# Antibody edits at the loops of a head decoration protein

The antibody Fv in this series covered a surface made mostly of loops on a head decoration protein from Enterobacterales. Alanines, prolines and glycine there offered small nonpolar patches and exposed backbone.

Target sequence: MAHIEEFVHHQPLGGSDDANTAIGAAEIAADTPALTPLMLDATKGLLMPWDGANAGTAIGVLALNVTAGQASVTYYKSGTFRTSDLLWPAGLSAEQKQNAFVGSAVSVN

Starting antibody: VH: QVQLVQSGAEVKKPGASVKVSCKAFGYTFTSSSIHWVRQAPGQGLEWVGWIRPDAGDTNYAQKFQGRVTMTRDTSISTAYMELSRLRSDDTAVYYCARETNGIQLIGIWGQGTMVTVSS VL: DIQMTQSPSSVSASVGDRVTIACRASESISRNFNWYQQRPGKAPQLLIYAADFLESGVPSRFSGSGSGTDFTLTINSLQPEDFATYYCQQFLDFPLTFGGGTKLEIK

In silico complex, binder last:
Amino acid sequence: MAHIEEFVHHQPLGGSDDANTAIGAAEIAADTPALTPLMLDATKGLLMPWDGANAGTAIGVLALNVTAGQASVTYYKSGTFRTSDLLWPAGLSAEQKQNAFVGSAVSVN
Amino acid sequence: QVQLVQSGAEVKKPGASVKVSCKAFGYTFTSSSIHWVRQAPGQGLEWVGWIRPDAGDTNYAQKFQGRVTMTRDTSISTAYMELSRLRSDDTAVYYCARETNGIQLIGIWGQGTMVTVSS
Amino acid sequence: DIQMTQSPSSVSASVGDRVTIACRASESISRNFNWYQQRPGKAPQLLIYAADFLESGVPSRFSGSGSGTDFTLTINSLQPEDFATYYCQQFLDFPLTFGGGTKLEIK
């Protein structure tokens, strides 16, 4: 058969584009915008903005704007995000951004 | 209260060096990077560089590469900026400033240190 | 390096006026952008971060907008204490760079 009949196009890639949220304990020093990469403090285990220092230590993405001193935050624990949509620390190479979330359920493209 | 307190004004001759200190209060010193920014009289702000106090790694603006050294002493919560081979156009107020969080939001500034370079 | 071009270099205005200051980046910086206020004889103070987030203690008459290359600071109902110089700054990449400043003078 040489013709294209039809195809079903329900969602942008279904489960591969799904982002799941969680609520986590946090230590947020300043009002912080949504789409900021997050890490865990190595000592306290509290969520905080990712410092950009080590690849593979970002573990989530802030889902909502947060107020300084807020004890818990809503964040994406999984999902695929455009690199250009995230609010990155300064001075990262393309490779550092690409690999920021390696080992987590979050990916960037 | 989060605060950065800098060393006093310096007057230097061309060719000398200056070392400015910046003592941190009211927060865990190693949790935030320290930036150095200068302002020549009547001029705008110019970023000099940055130090991560836990590991001691630095990044300097290319203009200052080879003449600036940023260090810290974590036991006394103090950052330092040393500028060598001074020339008259290094005359400026030098500020240290703390990142508010890990995305280089420079929110807390020291009071500034005037460095005057004249013959 | 990412250049930040700020305009105007100075503005004269009266108490109660609305003032708008513009800043343009030489390449897209998304929302990696801050505004600072510097009063005469004082250190700069962070005013707005991430383009439109007010720093703690900043009056609501200040607002920021923009993303990418074009950014605006607006002061509604200018007050005498707003007499200062305002600087924009990018934090996408090192070296961190500032605009040339806008001096706001009260008529």

All structures, and all judgments of whether an edit helped, hurt or left binding alone, came from computation rather than measurement. Numbering is sequential along each chain, and antibody residues are labelled heavy or light.

## Light p.Arg31Lys/p.Asn32Arg

Light p.Arg31Lys/p.Asn32Arg, in CDR-L1, gave a large predicted loss against the start. Both original residues had grazed the target around Leu87. The variant could not be placed reliably, so its contacts offered no explanation.

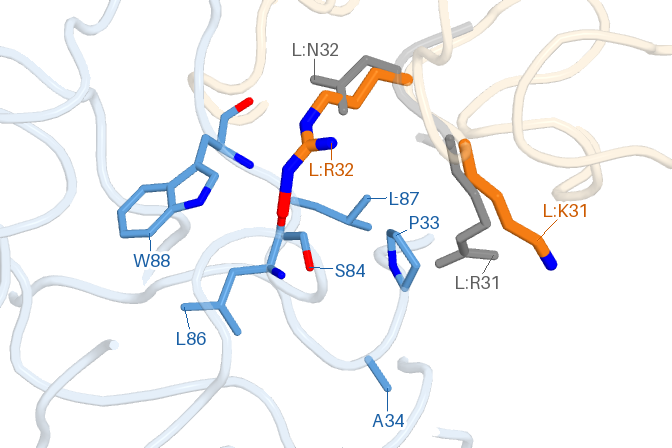
Light p.Arg31Lys/p.Asn32Arg near target Pro33, Leu87 and Trp88, with old side chains gray, new ones orange and target residues blue. Each close-up shows one of several predicted models, with close polar atoms joined by dashes; the text counts only contacts that most of the models share.

## Heavy p.Arg52Phe / light p.Asp93Ser

With heavy p.Arg52Phe / light p.Asp93Ser, the modelled interaction got much weaker. The CDR-H2 arginine had rested on target Ala53, and the CDR-L3 aspartate had skimmed target Ala90 and Gly91. No dependable complex emerged, and neither edit could be singled out.

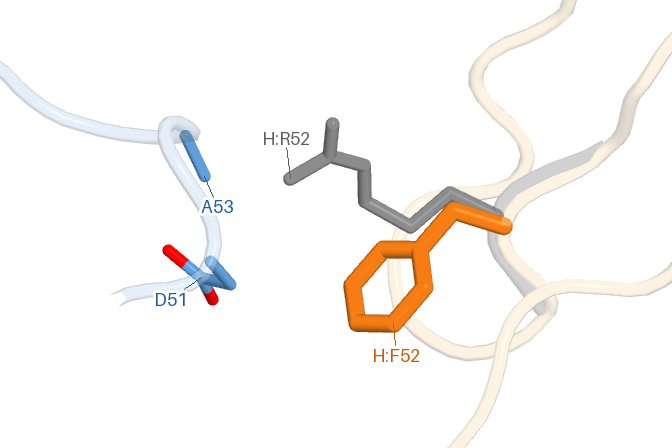
Heavy p.Arg52Phe, overlaid on the earlier pose, beside target Asp51 and Ala53.

## Light p.Asp93Pro

Light p.Asp93Pro alone was computed to be highly unfavorable. The aspartate's marginal contacts hardly accounted for that, and the new binding geometry was uncertain. Proline may have distorted CDR-L3, where neighboring light Leu92 formed a backbone hydrogen bond with target Gly91.

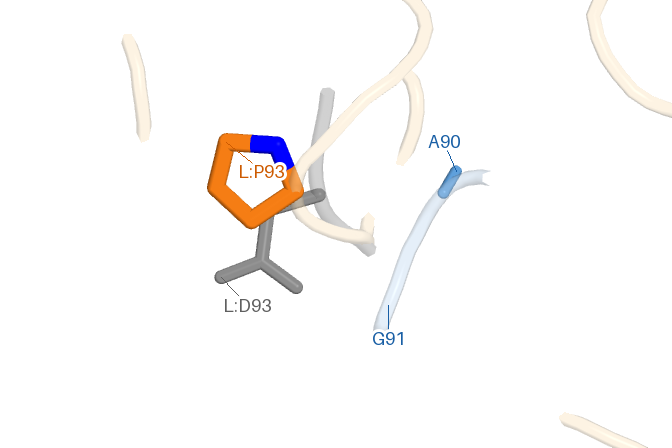
Light p.Asp93Pro, overlaid on the earlier pose, beside target Ala90 and Gly91.

## Heavy p.Arg52Ile / light p.Asn32Arg

The design with heavy p.Arg52Ile / light p.Asn32Arg was far less likely to bind, by the model. It found no convincing placement. Losing the arginine on target Ala53, crowding target Leu87 with a new one, or both could have been responsible.

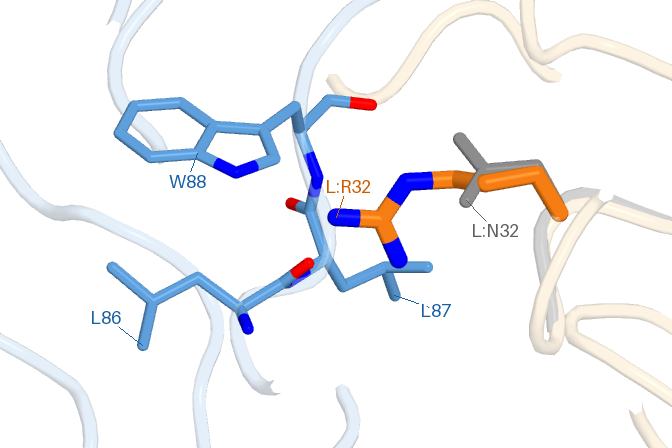
Light p.Asn32Arg, overlaid on the earlier pose, near target Leu86, Leu87 and Trp88.

## Light p.Ala50Leu/p.Asp93Ser

Light p.Ala50Leu/p.Asp93Ser had a strongly negative predicted effect, leaving the start as the running best. The CDR-L2 alanine had just reached target Pro33 and Leu87. Leucine may have been too large there, but the docking was unresolved and the serine edit clouded the comparison.

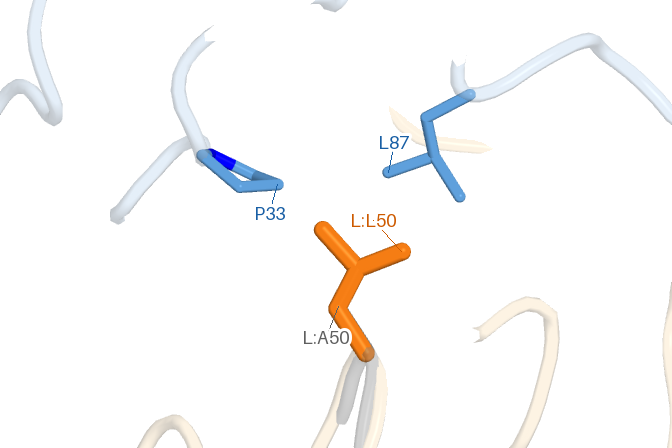
Light p.Ala50Leu, overlaid on the earlier pose, near target Pro33 and Leu87.

## Heavy p.Leu105Arg

Heavy p.Leu105Arg, in CDR-H3, produced a large predicted gain and became the running best. Leucine had made no lasting target contact, and arginine only brushed target Ala30, but the antibody shifted. Heavy Trp50 settled on target Gly91, while heavy Arg52 and Glu99 gained hydrogen bonds to the backbone of target Gly52 and Ala90, respectively. Heavy Asn101 left target Pro49, and heavy Gln104 left target Ala90. The benefit probably came from this reseating more than from the arginine's own contact.

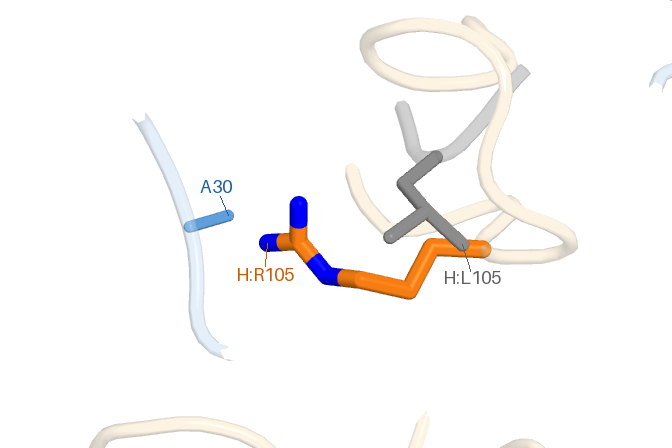
Heavy p.Leu105Arg beside target Ala30.

## Heavy p.Trp50Tyr/p.Ile103Leu

Heavy p.Trp50Tyr/p.Ile103Leu weakened the modelled interaction. In CDR-H2, tyrosine lost the tryptophan's hold on target Ala90 and Gly91; in CDR-H3, leucine kept target Pro49 but gave up Thr32. The hydrogen bonds just gained by heavy Arg52 and Glu99 also disappeared. Both edits were conservative, suggesting that exact shape mattered at one site or both.

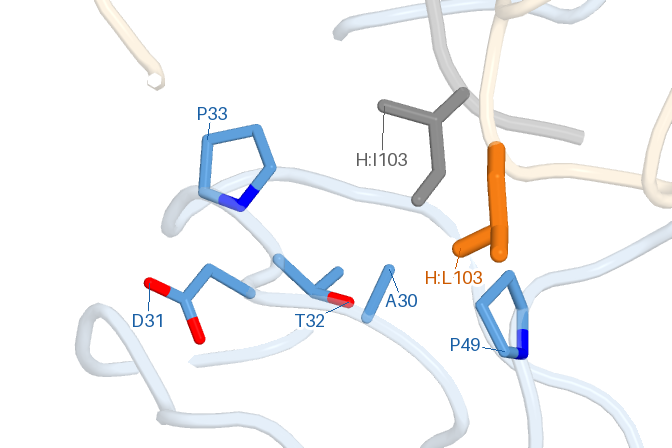
Heavy p.Ile103Leu near target Thr32, Pro33 and Pro49.

## Light p.Arg31Leu/p.Phe53Tyr

A large predicted loss followed light p.Arg31Leu/p.Phe53Tyr. Leucine, like arginine, scarcely met target Leu87. The CDR-L2 phenylalanine had covered target Asp31, Thr32, Pro33 and Asn65; tyrosine hydrogen-bonded to Asn65 but came off Asp31 and Thr32. Accommodating the hydroxyl may have cost packing, although removing the arginine's charge could also have mattered.

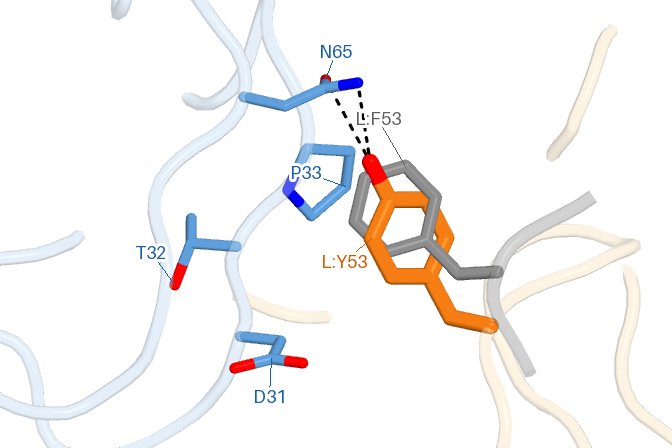
Light p.Phe53Tyr against target Asp31, Thr32, Pro33 and Asn65.

## Heavy p.Gln104Val / light p.Phe94His

Heavy p.Gln104Val / light p.Phe94His was computed to be unfavorable. Glutamine had lain against target Leu87 and hydrogen-bonded to the Trp88 backbone. Valine, whose side chain cannot make that bond, touched target Pro89 and Ala90 instead. In CDR-L3, histidine bonded to the backbone of target Gly91 but lost phenylalanine's contact with Ala90.

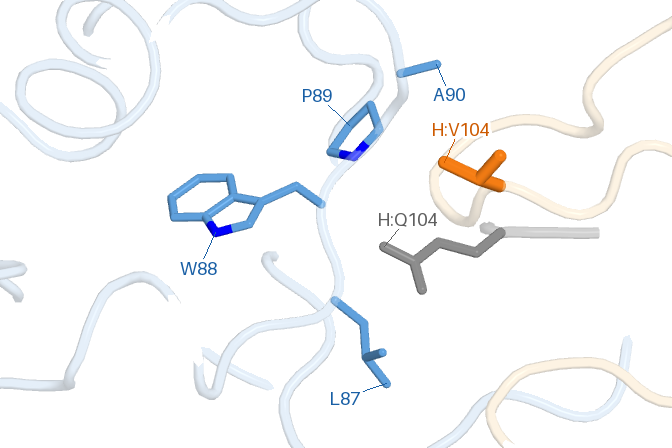
Heavy p.Gln104Val along target Leu87 to Ala90.

## Heavy p.Gly102Met / light p.Phe91Leu

Heavy p.Gly102Met / light p.Phe91Leu made the modelled interaction much stronger, and both edits entered the running best. Where the CDR-H3 glycine had made only glancing contacts, methionine lay against target Asp51 and Pro89. The CDR-L3 leucine largely gave up phenylalanine's contact with target Ala90. Heavy Trp50 and Arg52 added bonds to the backbone of target Ala90 and Asp51, respectively. A flexible nonpolar side chain filling unused space was a plausible explanation, though neither edit was tested alone.

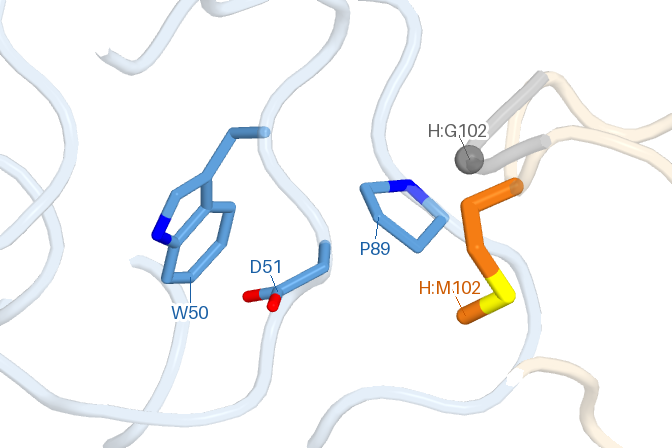
Heavy p.Gly102Met near target Trp50, Asp51 and Pro89.

## Heavy p.His35Phe / light p.Tyr49Phe

The predicted effect of heavy p.His35Phe / light p.Tyr49Phe was negative. In CDR-H1, either ring sat against target Ala90. The light framework edit removed tyrosine's hydroxyl and its hydrogen bond to the backbone of target Asp31, a likely cost despite new contacts elsewhere.

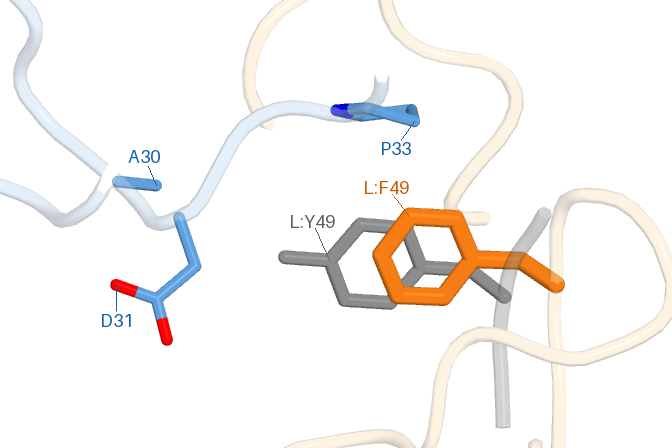
Light p.Tyr49Phe beside target Ala30, Asp31 and Pro33.

## Heavy p.Gln104Phe

Heavy p.Gln104Phe left the antibody less likely to bind, by the model. The ring packed against target Leu87 and Trp88 but sacrificed the Trp88 backbone bond, and heavy Asn59 and light Asn32 lost their bonds to target backbone too. As with valine, nonpolar contact seemed a poor substitute for glutamine's amide.

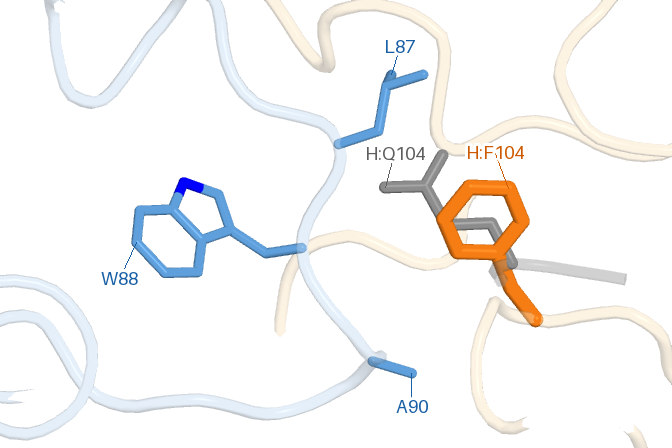
Heavy p.Gln104Phe near target Leu87, Trp88 and Ala90.

## Heavy p.Arg105Trp / light p.Ser30Tyr

Heavy p.Arg105Trp / light p.Ser30Tyr brought a steep predicted loss. Tryptophan kept arginine's contact with target Ala30, and the CDR-L1 tyrosine reached well beyond serine, meeting target Leu35, Asp85 and Leu86 and bonding to the Ala34 backbone. However, heavy Trp50, Arg52 and Asn59 lost bonds to target Ala90, Asp51 and Gly91, suggesting that CDR-H2 had been unseated.

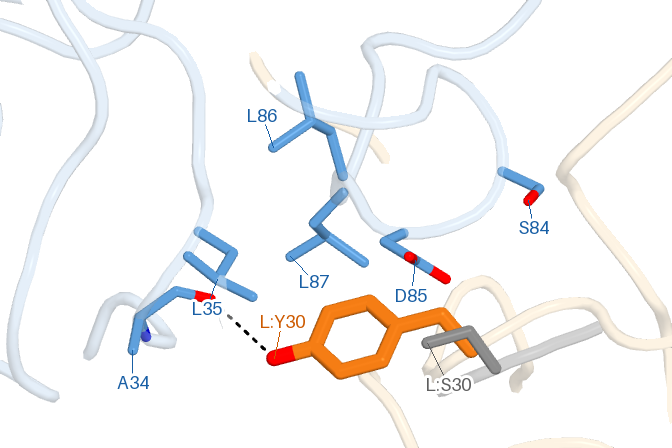
Light p.Ser30Tyr near target Ala34, Leu35, Asp85 and Leu86.

## Heavy p.Ile103Tyr

The modelled interaction became far weaker with heavy p.Ile103Tyr. Isoleucine had bridged target Thr32 and Pro49, whereas tyrosine lay on target Trp50, Asp51 and Pro89. The larger ring apparently competed with heavy Met102, which lost target Asp51, while heavy Trp50 and Asn59 lost hydrogen bonds.

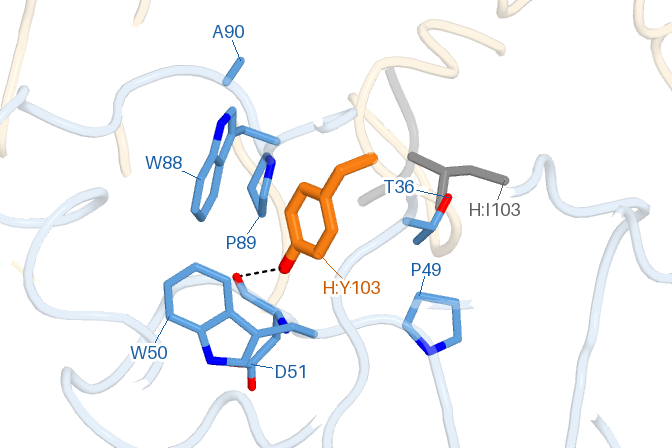
Heavy p.Ile103Tyr among target Pro49, Trp50, Asp51 and Pro89.

## Heavy p.Ile103Asn

Heavy p.Ile103Asn was computed to be unfavorable. The polar asparagine abandoned target Thr32 and Pro49 and merely grazed Ala30. Taken with the tyrosine and leucine designs, this suggested a patch suited to isoleucine's compact, branched, nonpolar shape.

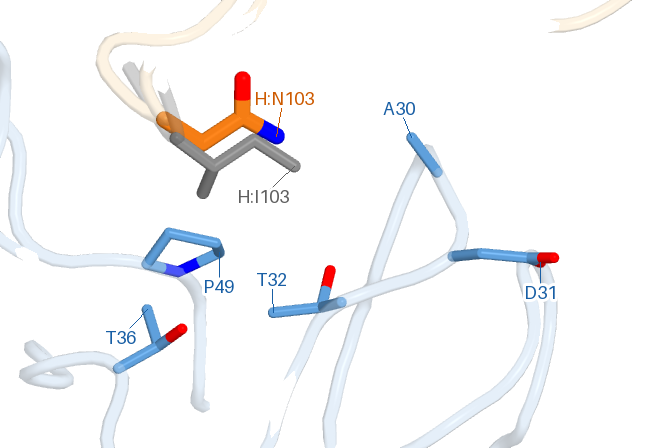
Heavy p.Ile103Asn near target Ala30, Thr32 and Pro49.

## Heavy p.Ser31Asp / light p.Phe94Thr

Heavy p.Ser31Asp / light p.Phe94Thr had a positive predicted effect, and both edits joined the running best. Neither serine nor aspartate in CDR-H1 made steady contact with the target. In CDR-L3, phenylalanine had by then rested on target Ser93, and threonine sat on Gly91 instead. This modest rearrangement did not clearly explain the gain.

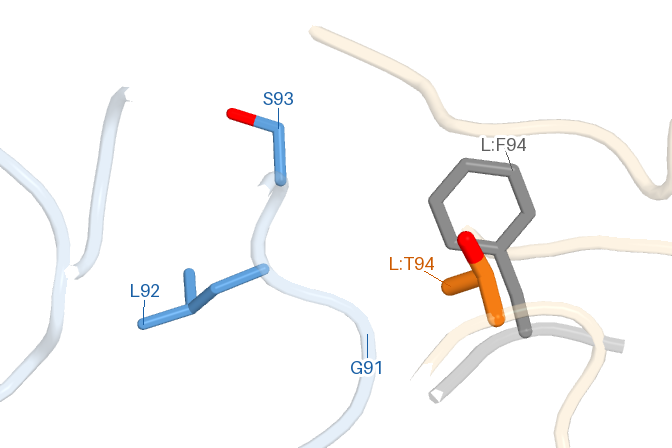
Light p.Phe94Thr beside target Gly91, Leu92 and Ser93.

## Light p.Ile29Arg/p.Thr94Arg

Light p.Ile29Arg/p.Thr94Arg left predicted binding essentially unchanged and was not carried forward. The CDR-L1 arginine, like isoleucine, only skimmed target Ser84. The CDR-L3 arginine kept target Gly91 and added Ser93, while heavy Arg52 lost its bond to target Gly52, so gains and losses may have cancelled.

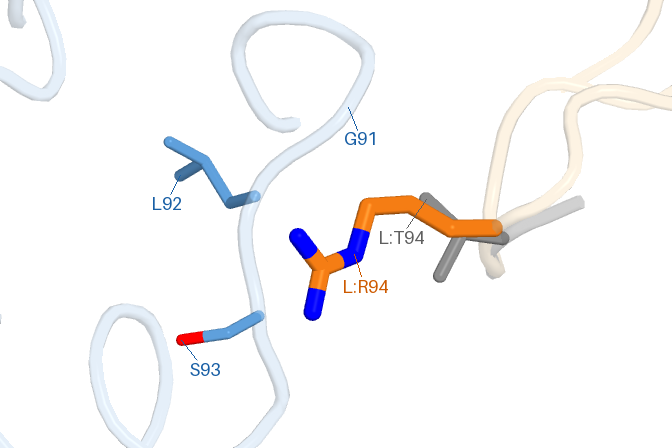
Light p.Thr94Arg beside target Gly91, Leu92 and Ser93.

## Heavy p.Glu99Arg / light p.Leu92Tyr

By the model, heavy p.Glu99Arg / light p.Leu92Tyr made binding much less likely. The CDR-H3 charge reversal traded a bond to the backbone of target Ala90 for one to Asp51, and heavy Met102 and Ile103 came off target Pro89 and Pro49. Tyrosine retained leucine's contacts with target Ser84 and Lys97 and added Trp88, making the arginine the likelier, though unproven, cause.

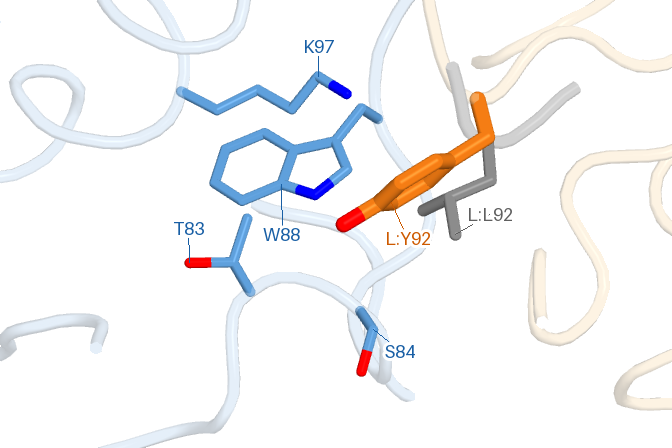
Light p.Leu92Tyr near target Ser84, Trp88 and Lys97.

## Heavy p.Ser31Asp/p.Gly102Met/p.Leu105Arg with light p.Phe91Leu/p.Phe94Thr

The best design overall carried these five edits, with a large predicted gain over the start and a confidently modelled interface.

Final antibody: VH: QVQLVQSGAEVKKPGASVKVSCKAFGYTFTDSSIHWVRQAPGQGLEWVGWIRPDAGDTNYAQKFQGRVTMTRDTSISTAYMELSRLRSDDTAVYYCARETNMIQRIGIWGQGTMVTVSS VL: DIQMTQSPSSVSASVGDRVTIACRASESISRNFNWYQQRPGKAPQLLIYAADFLESGVPSRFSGSGSGTDFTLTINSLQPEDFATYYCQQLLDTPLTFGGGTKLEIK

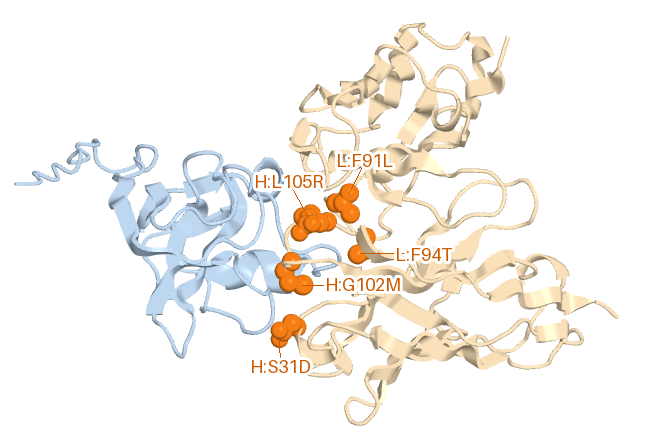
The final complex, with the target pale blue, the antibody pale orange and side chains that differ from the start as orange spheres.

The predictions favored a binder that hydrogen-bonded to the target's exposed backbone. Heavy Trp50, Asn59, Glu99 and Gln104 held the target loop from Trp88 to Gly91. Around them, heavy Arg52 engaged target Gly52, light Asn32 engaged target Ser84 and Leu86, and light Tyr49 engaged target Asp31.

Over the target's prolines, the model preferred closely fitted nonpolar side chains: flexible heavy Met102 on Pro89, branched heavy Ile103 on Pro49 and aromatic light Phe53 on Pro33. It also favored arginine at heavy 105, while light 94 appeared to accept either threonine or arginine.

The predictions argued most directly against tyrosine or asparagine at heavy 103, phenylalanine at heavy 104 and proline at light 93. Paired edits also cautioned against replacing heavy Arg52 or placing arginine at heavy 99 or light 32. Extra packing generally brought no predicted benefit when existing backbone hydrogen bonds were lost with it.